# Nanobody variants at the surface of a Dictyostelium VWFA domain

The nanobody covered a largely helical surface, with adjoining loops, on the VWFA domain of the von Willebrand factor A domain-containing protein DDB_G0285975 from Dictyostelium discoideum. All structures and binding effects, however plausible, were computed rather than measured.

Target sequence: EFIFLIDCSGSMSGEPIKKAKRALEIIIRSLNENCKFNIYCFGSRFTKAFDNSKMYNDETLKEISGYVEKIDADLGGTELLPPIRDILSTESDFEYPRQLFILTDGEVSERDSLINYVATESNNTRIFTYGIGNSVDTELVIGLSKACKGYYEMIKDNSNFEEQVMKLV

Starting nanobody: QLQLVESGGGLVQAGGSMRLSCAASGSIRNLLMGWHRQAPGKQRELVAAIHISVPWYDDSVKGRFTISRDNTKNTVYLQMNSLKVEDTAVYYCARWQLGAGLYTYWGQGTQVTVSS

This is the structural model for those sequences.
Amino acid sequence: EFIFLIDCSGSMSGEPIKKAKRALEIIIRSLNENCKFNIYCFGSRFTKAFDNSKMYNDETLKEISGYVEKIDADLGGTELLPPIRDILSTESDFEYPRQLFILTDGEVSERDSLINYVATESNNTRIFTYGIGNSVDTELVIGLSKACKGYYEMIKDNSNFEEQVMKLV
Amino acid sequence: QLQLVESGGGLVQAGGSMRLSCAASGSIRNLLMGWHRQAPGKQRELVAAIHISVPWYDDSVKGRFTISRDNTKNTVYLQMNSLKVEDTAVYYCARWQLGAGLYTYWGQGTQVTVSS
Repeated sequence: EFIFLIDCSGSMSGEPIKKAKRALEIIIRSLNENCKFNIYCFGSRFTKAFDNSKMYNDETLKEISGYVEKIDADLGGTELLPPIRDILSTESDFEYPRQLFILTDGEVSERDSLINYVATESNNTRIFTYGIGNSVDTELVIGLSKACKGYYEMIKDNSNFEEQVMKLV
Repeated sequence: QLQLVESGGGLVQAGGSMRLSCAASGSIRNLLMGWHRQAPGKQRELVAAIHISVPWYDDSVKGRFTISRDNTKNTVYLQMNSLKVEDTAVYYCARWQLGAGLYTYWGQGTQVTVSS
């Protein structure tokens, strides 16, 4: 099960959100047909493409590609805990181990509370965290990934974002 | 090892059309297939990709180019319409393989030259 959680805060406006959308379009086309997937966007609130992760096929790929086209940096702030709580509180299927990919360019309030929640409430989930730019909270990125036996990468502003994300999928 | 052979390139006037083909030596079913291009002195750039029946296009070609595939012939096509001089490049068929990263395998390329 692949879940992508994308920072859609106002600071992502311009090239950051455009690069993220381009990377997402390629990443969702590189997934295997035997997986489940979903996409979340977050800011001061969050949205999701599907109510629950769906099986990867021609129809669901068309639907989520349409969701990605509508992604914009229009969700305000950077509230990471609500979407993570929604994801982790959802029952996971052992046949589809959950892999959560988080892309963020900002800092979150209450970093330690978020890391503690993830560490205690993880449910067959690995977390891969991509910190974008120079303002990202390094301890958050590392802490989230380690709490769920995941991986992390720090992506600099002018780096090849889409290739870096695609290396881990 | 899957081999990719591009064909269909050549010289065309601006505003014209051209269709590129990429014949694979084996099945392309369930593979991410696509096209890159490289103009002289420029970096290779991804132009279009397709998985299953769902295409993606770079903004520079959206609305003018159409990628398609025929799994029974193991062939990927790139229909190029309303060609511009800026489209002049060597066009490479590509497939992606997961391994130590997501890797691109290339064909030999086919030259497309758009004259004004």

Numbering ran sequentially along each chain, not by an antibody scheme. Each mutant was made from and compared with the baseline, the best design up to that point.

## CDR2 and its neighbours against the target helices

The first mutant combined H51W and W56Y in CDR2. Binder H51 had hydrogen-bonded to target Y56 and the R29 backbone, while binder W56 lay against target R22, E25, I26 and R29. According to the structural model, the pair greatly decreased binding. No reliable pose emerged, and neither replacement could be blamed alone.

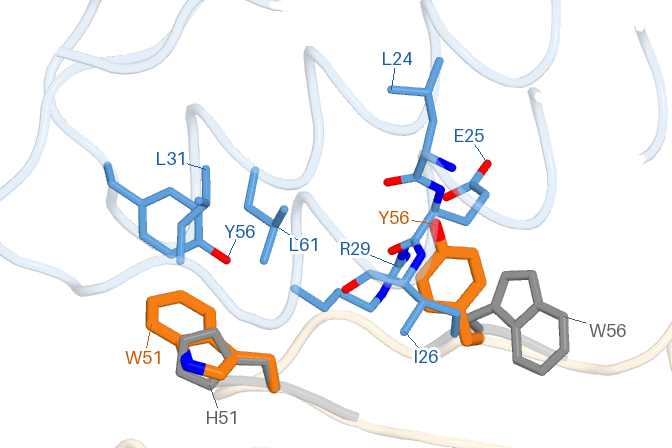
H51W and W56Y overlaid on the earlier pose near target E25, I26, R29 and Y56, with old side chains gray, new ones orange and target residues blue. In every panel, a dashed line is a polar contact in that particular model; the discussion ignores those that don't recur across predictions.

V54A shortened a CDR2 valine that touched target L61 and K62 and bonded through its backbone to R29. The mutant was predicted to be far inferior to the baseline. Its placement was uncertain, but alanine probably gave up useful nonpolar packing.

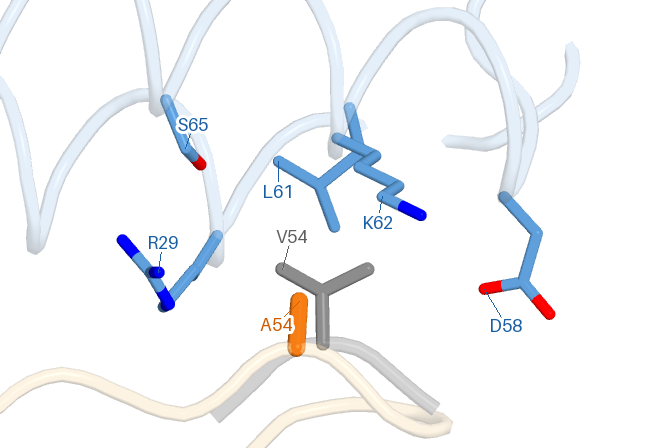
V54A beside target R29, L61 and K62.

V54Y enlarged the same valine and came with N30K, at a CDR1 position that only grazed target E33. Together they severely impaired modelled binding, leaving no dependable pose. Tyrosine may have crowded a site suited to valine, although N30K could have contributed.

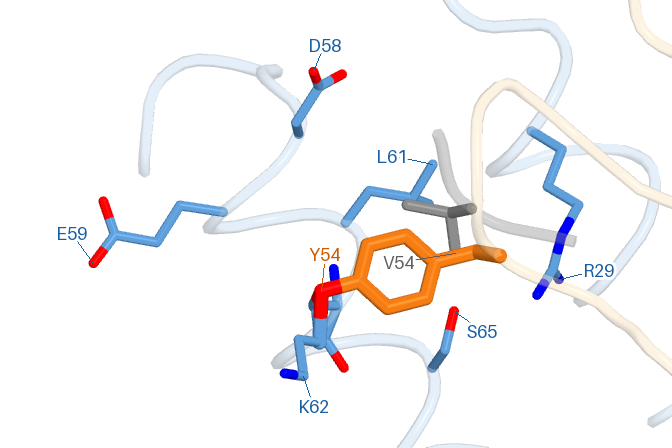
V54Y near target R29, L61, K62 and S65.

W56F placed a smaller ring where the binder's tryptophan had spanned target R22, E25, I26 and R29. This replacement lowered predicted affinity. The new contacts could not be assigned, but phenylalanine presumably covered less of the helix.

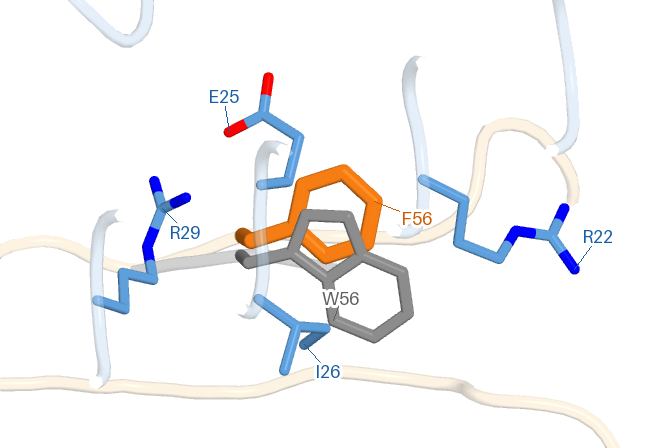
W56F facing target R22, E25, I26 and R29.

D58E lengthened the CDR2 aspartate that formed a salt bridge with target R22, and the accompanying L98I altered a CDR3 leucine that brushed target S30, N32 and V169. In the model, the pair left binding essentially unaffected. Binder I98 settled against target M166, while the salt bridge disappeared and binder L32 lost touch with target S30. These changes may have cancelled out, or each may have mattered little. Neither replacement was kept.

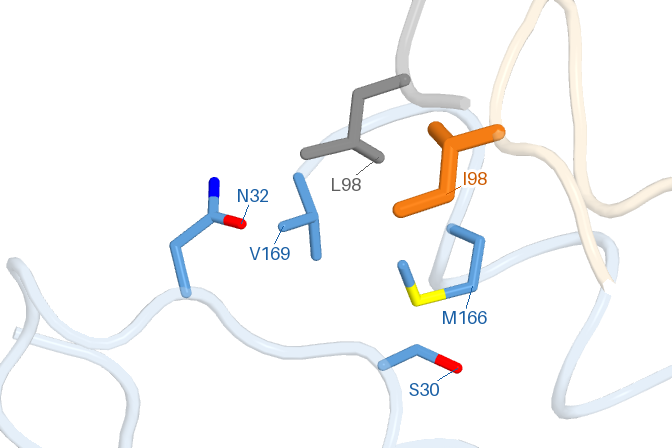
L98I among target S30, N32, M166 and V169.

P55Q and W56Y changed adjacent CDR2 residues: a proline whose backbone bonded to target R29, and the tryptophan covering the helix beside it. The computed binding was far inferior to that of the baseline. No trustworthy pose was obtained, and either a looser loop or the smaller ring could have been responsible.

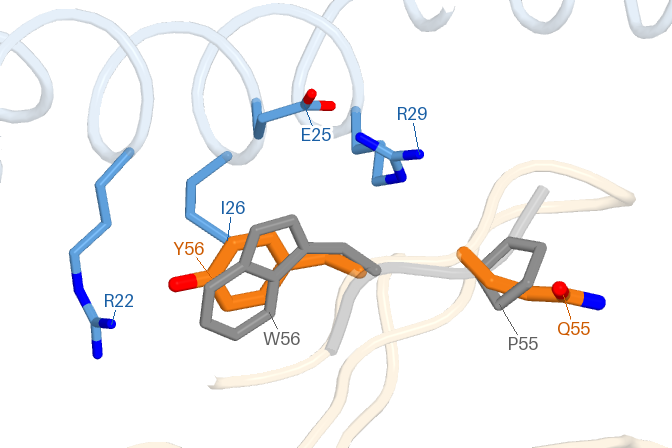
P55Q and W56Y superimposed on the earlier pose, with target R22, E25, I26 and R29.

H51F on its own replaced the binder histidine that bonded to target Y56 and the R29 backbone. It sharply impaired predicted binding. Although the geometry was unresolved, a phenyl ring cannot form those hydrogen bonds, which suggested that the site needed a polar group and disfavoured bulky aromatics.

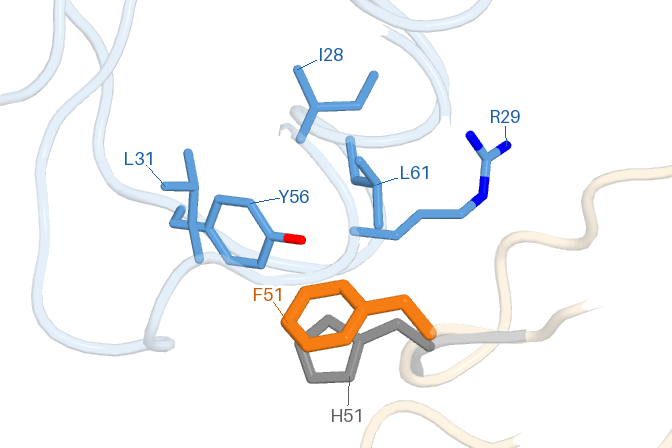
H51F laid onto the earlier pose near target R29, L31, Y56 and L61.

P55Y exchanged only the binder proline whose backbone engaged target R29. Expected affinity fell steeply, and the nanobody could not be placed with confidence. Loss of proline's backbone restraint, the added bulk, or both may have disturbed CDR2.

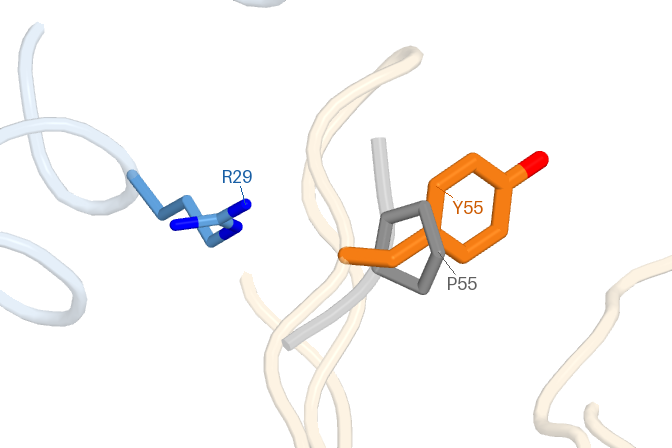
P55Y overlaid on the earlier pose beside target R29.

L32I altered a CDR1 leucine resting on target R29 and S30, and was paired with D58E at the binder's salt bridge to target R22. According to the model, binding decreased greatly, with no settled pose. Because D58E had been tolerated alongside L98I, isoleucine's different branching was the likelier cause, but it was not tested alone.

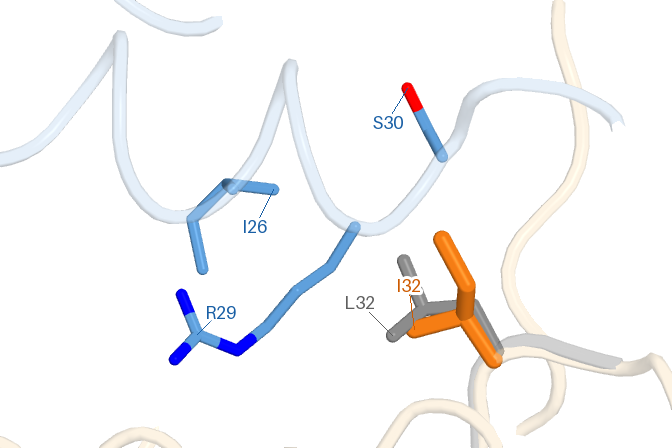
L32I superimposed on the earlier pose near target I26, R29 and S30.

## CDR2 beside the target loops

I52F introduced a ring at a CDR2 position where isoleucine had touched only target D58. The mutant was predicted to be far superior to the starting design and became the baseline. F52 reached target E33, Y56 and N57 as well as D58, and binder L98 gained contact with target M166. The broad ring probably covered loop surface that isoleucine had left bare.

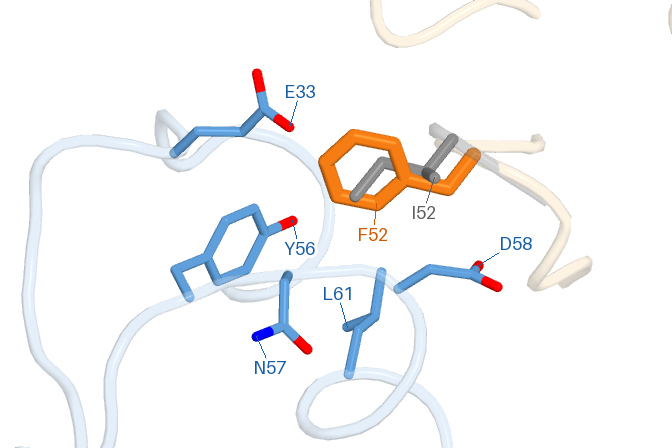
I52F among target E33, Y56, N57, D58 and L61.

On this background, H51Q replaced the histidine bonded to target Y56 and R29, while W96I changed a binder residue with no persistent target contact. The pair improved modelled binding, and both were carried forward. Q51 kept the bond to the R29 backbone and touched target L61, but lost the Y56 bond. Elsewhere, binder N30 bonded to target E33, binder L98 met target I27 and S30, and binder L102 left target M166. A flexible polar side chain may have fitted position 51 better, though an indirect effect of W96I could not be excluded.

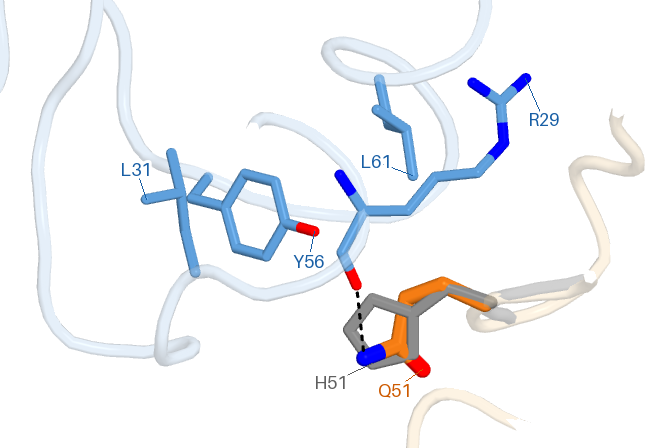
H51Q beside target R29, L31, Y56 and L61.

## The CDR2 contact face and CDR3

P55S put a small polar residue in place of the binder proline bonded to target R29. It lowered predicted affinity. Serine preserved the backbone bond, so the contacts did not explain the loss; greater loop flexibility was one possibility.

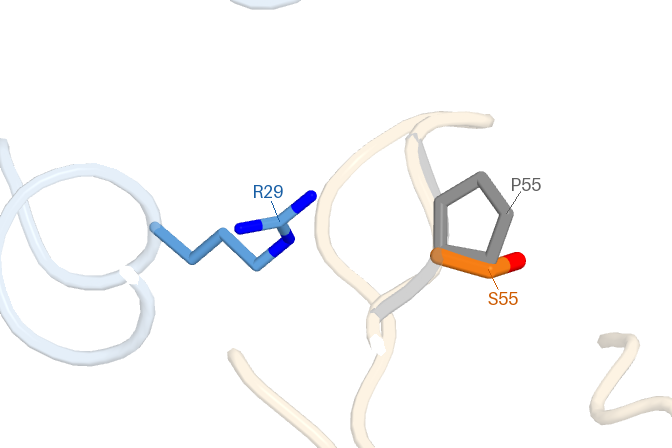
P55S next to target R29.

F52S removed the binder ring that by then lay across target E33, Y56, N57, D58 and L61. In the structural model, binding decreased greatly. S52 hydrogen-bonded to target D58 but made none of the ring's packing contacts. Binder N30 also lost its bond to target E33, Q51 its contact with target L61, and S53 its backbone bond to target D58. The ring therefore appeared to support its neighbours as well as cover the target.

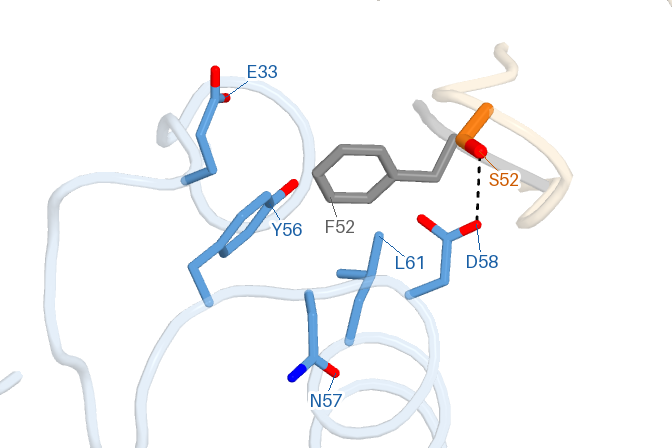
F52S among target E33, Y56, N57, D58 and L61.

W56D placed a short acid where the binder's tryptophan covered target R22, E25, I26 and R29. Predicted binding was far inferior to the baseline, and no credible pose remained. Aspartate presumably lacked the necessary surface and may also have been repelled by target E25.

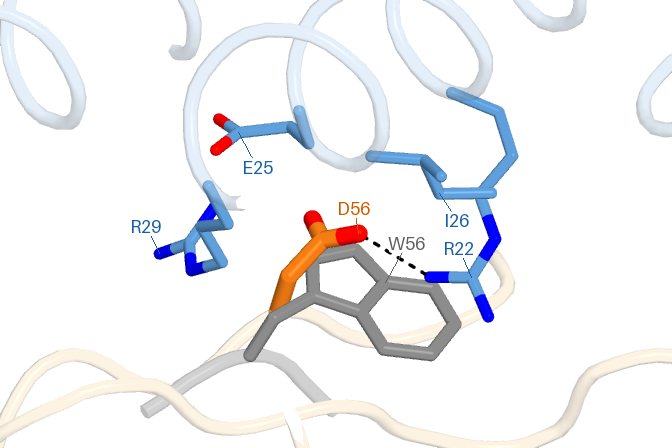
W56D facing target R22, E25, I26 and R29.

W56Q replaced the same tryptophan, together with L98S at the CDR3 leucine touching target I27, S30 and M166. The combination badly impaired computed binding and left the arrangement undefined. Both replacements removed nonpolar surface, a likely cause, but their shares could not be separated.

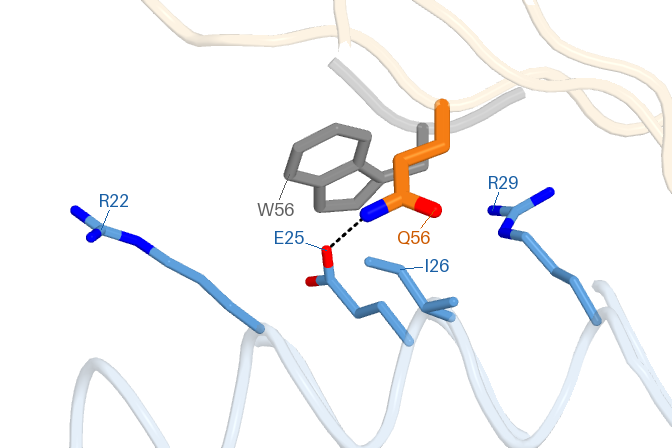
W56Q near target R22, E25, I26 and R29.

Q51K gave a longer, positively charged side chain to the binder position that bonded to the target R29 backbone and touched R29 and L61. It raised predicted affinity and was retained. K51 kept those contacts and added hydrogen bonds to target Y56 and the L31 backbone, while binder L98 lost contact with target I27. Lysine's reach probably let its ammonium group engage several oxygen atoms at once.

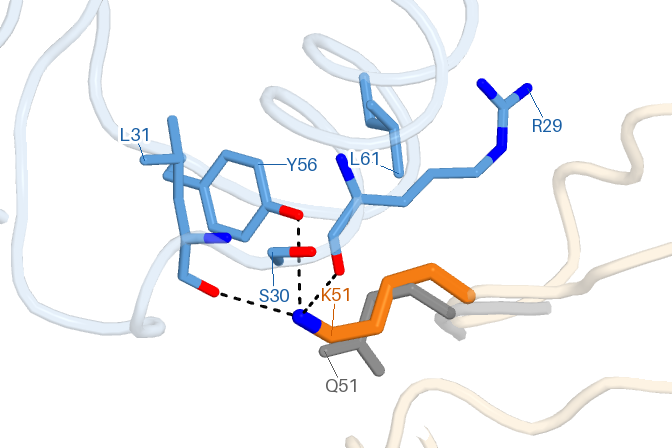
Q51K beside target R29, L31, Y56 and L61.

## The interface as a whole

The best design carried H51K, I52F and W96I relative to the start and was predicted to bind far better.

Final nanobody: QLQLVESGGGLVQAGGSMRLSCAASGSIRNLLMGWHRQAPGKQRELVAAIKFSVPWYDDSVKGRFTISRDNTKNTVYLQMNSLKVEDTAVYYCARIQLGAGLYTYWGQGTQVTVSS

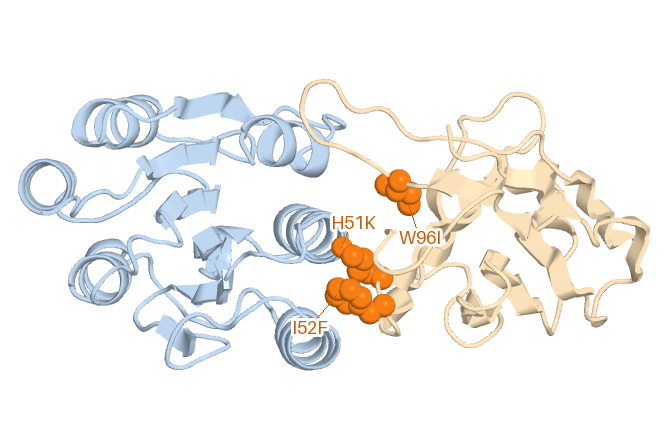
The whole final complex, with the target pale blue, the binder pale orange and side chains that differ from the start as orange spheres.

The predictions favoured an interface carried by CDR2. Binder position 51 did best with a long, flexible hydrogen-bond donor, lysine, directed at target Y56 and the backbone of R29 and L31. Position 52 favoured phenylalanine across target Y56 to D58. Among the residues tried, the binder also did best with V54 against target L61 and K62, P55 in the loop, and W56 along the target helix from R22 to R29.

Binder L32, D58 and L98 supplied flanking contacts, but these positions, like N30 and position 96, were changed only in pairs, so their individual value remained uncertain. The predictions argued against bulky aromatics at 51, a small polar residue at 52, shrinking or probably enlarging V54, and replacing P55 or W56, even with another aromatic in the tryptophan's case.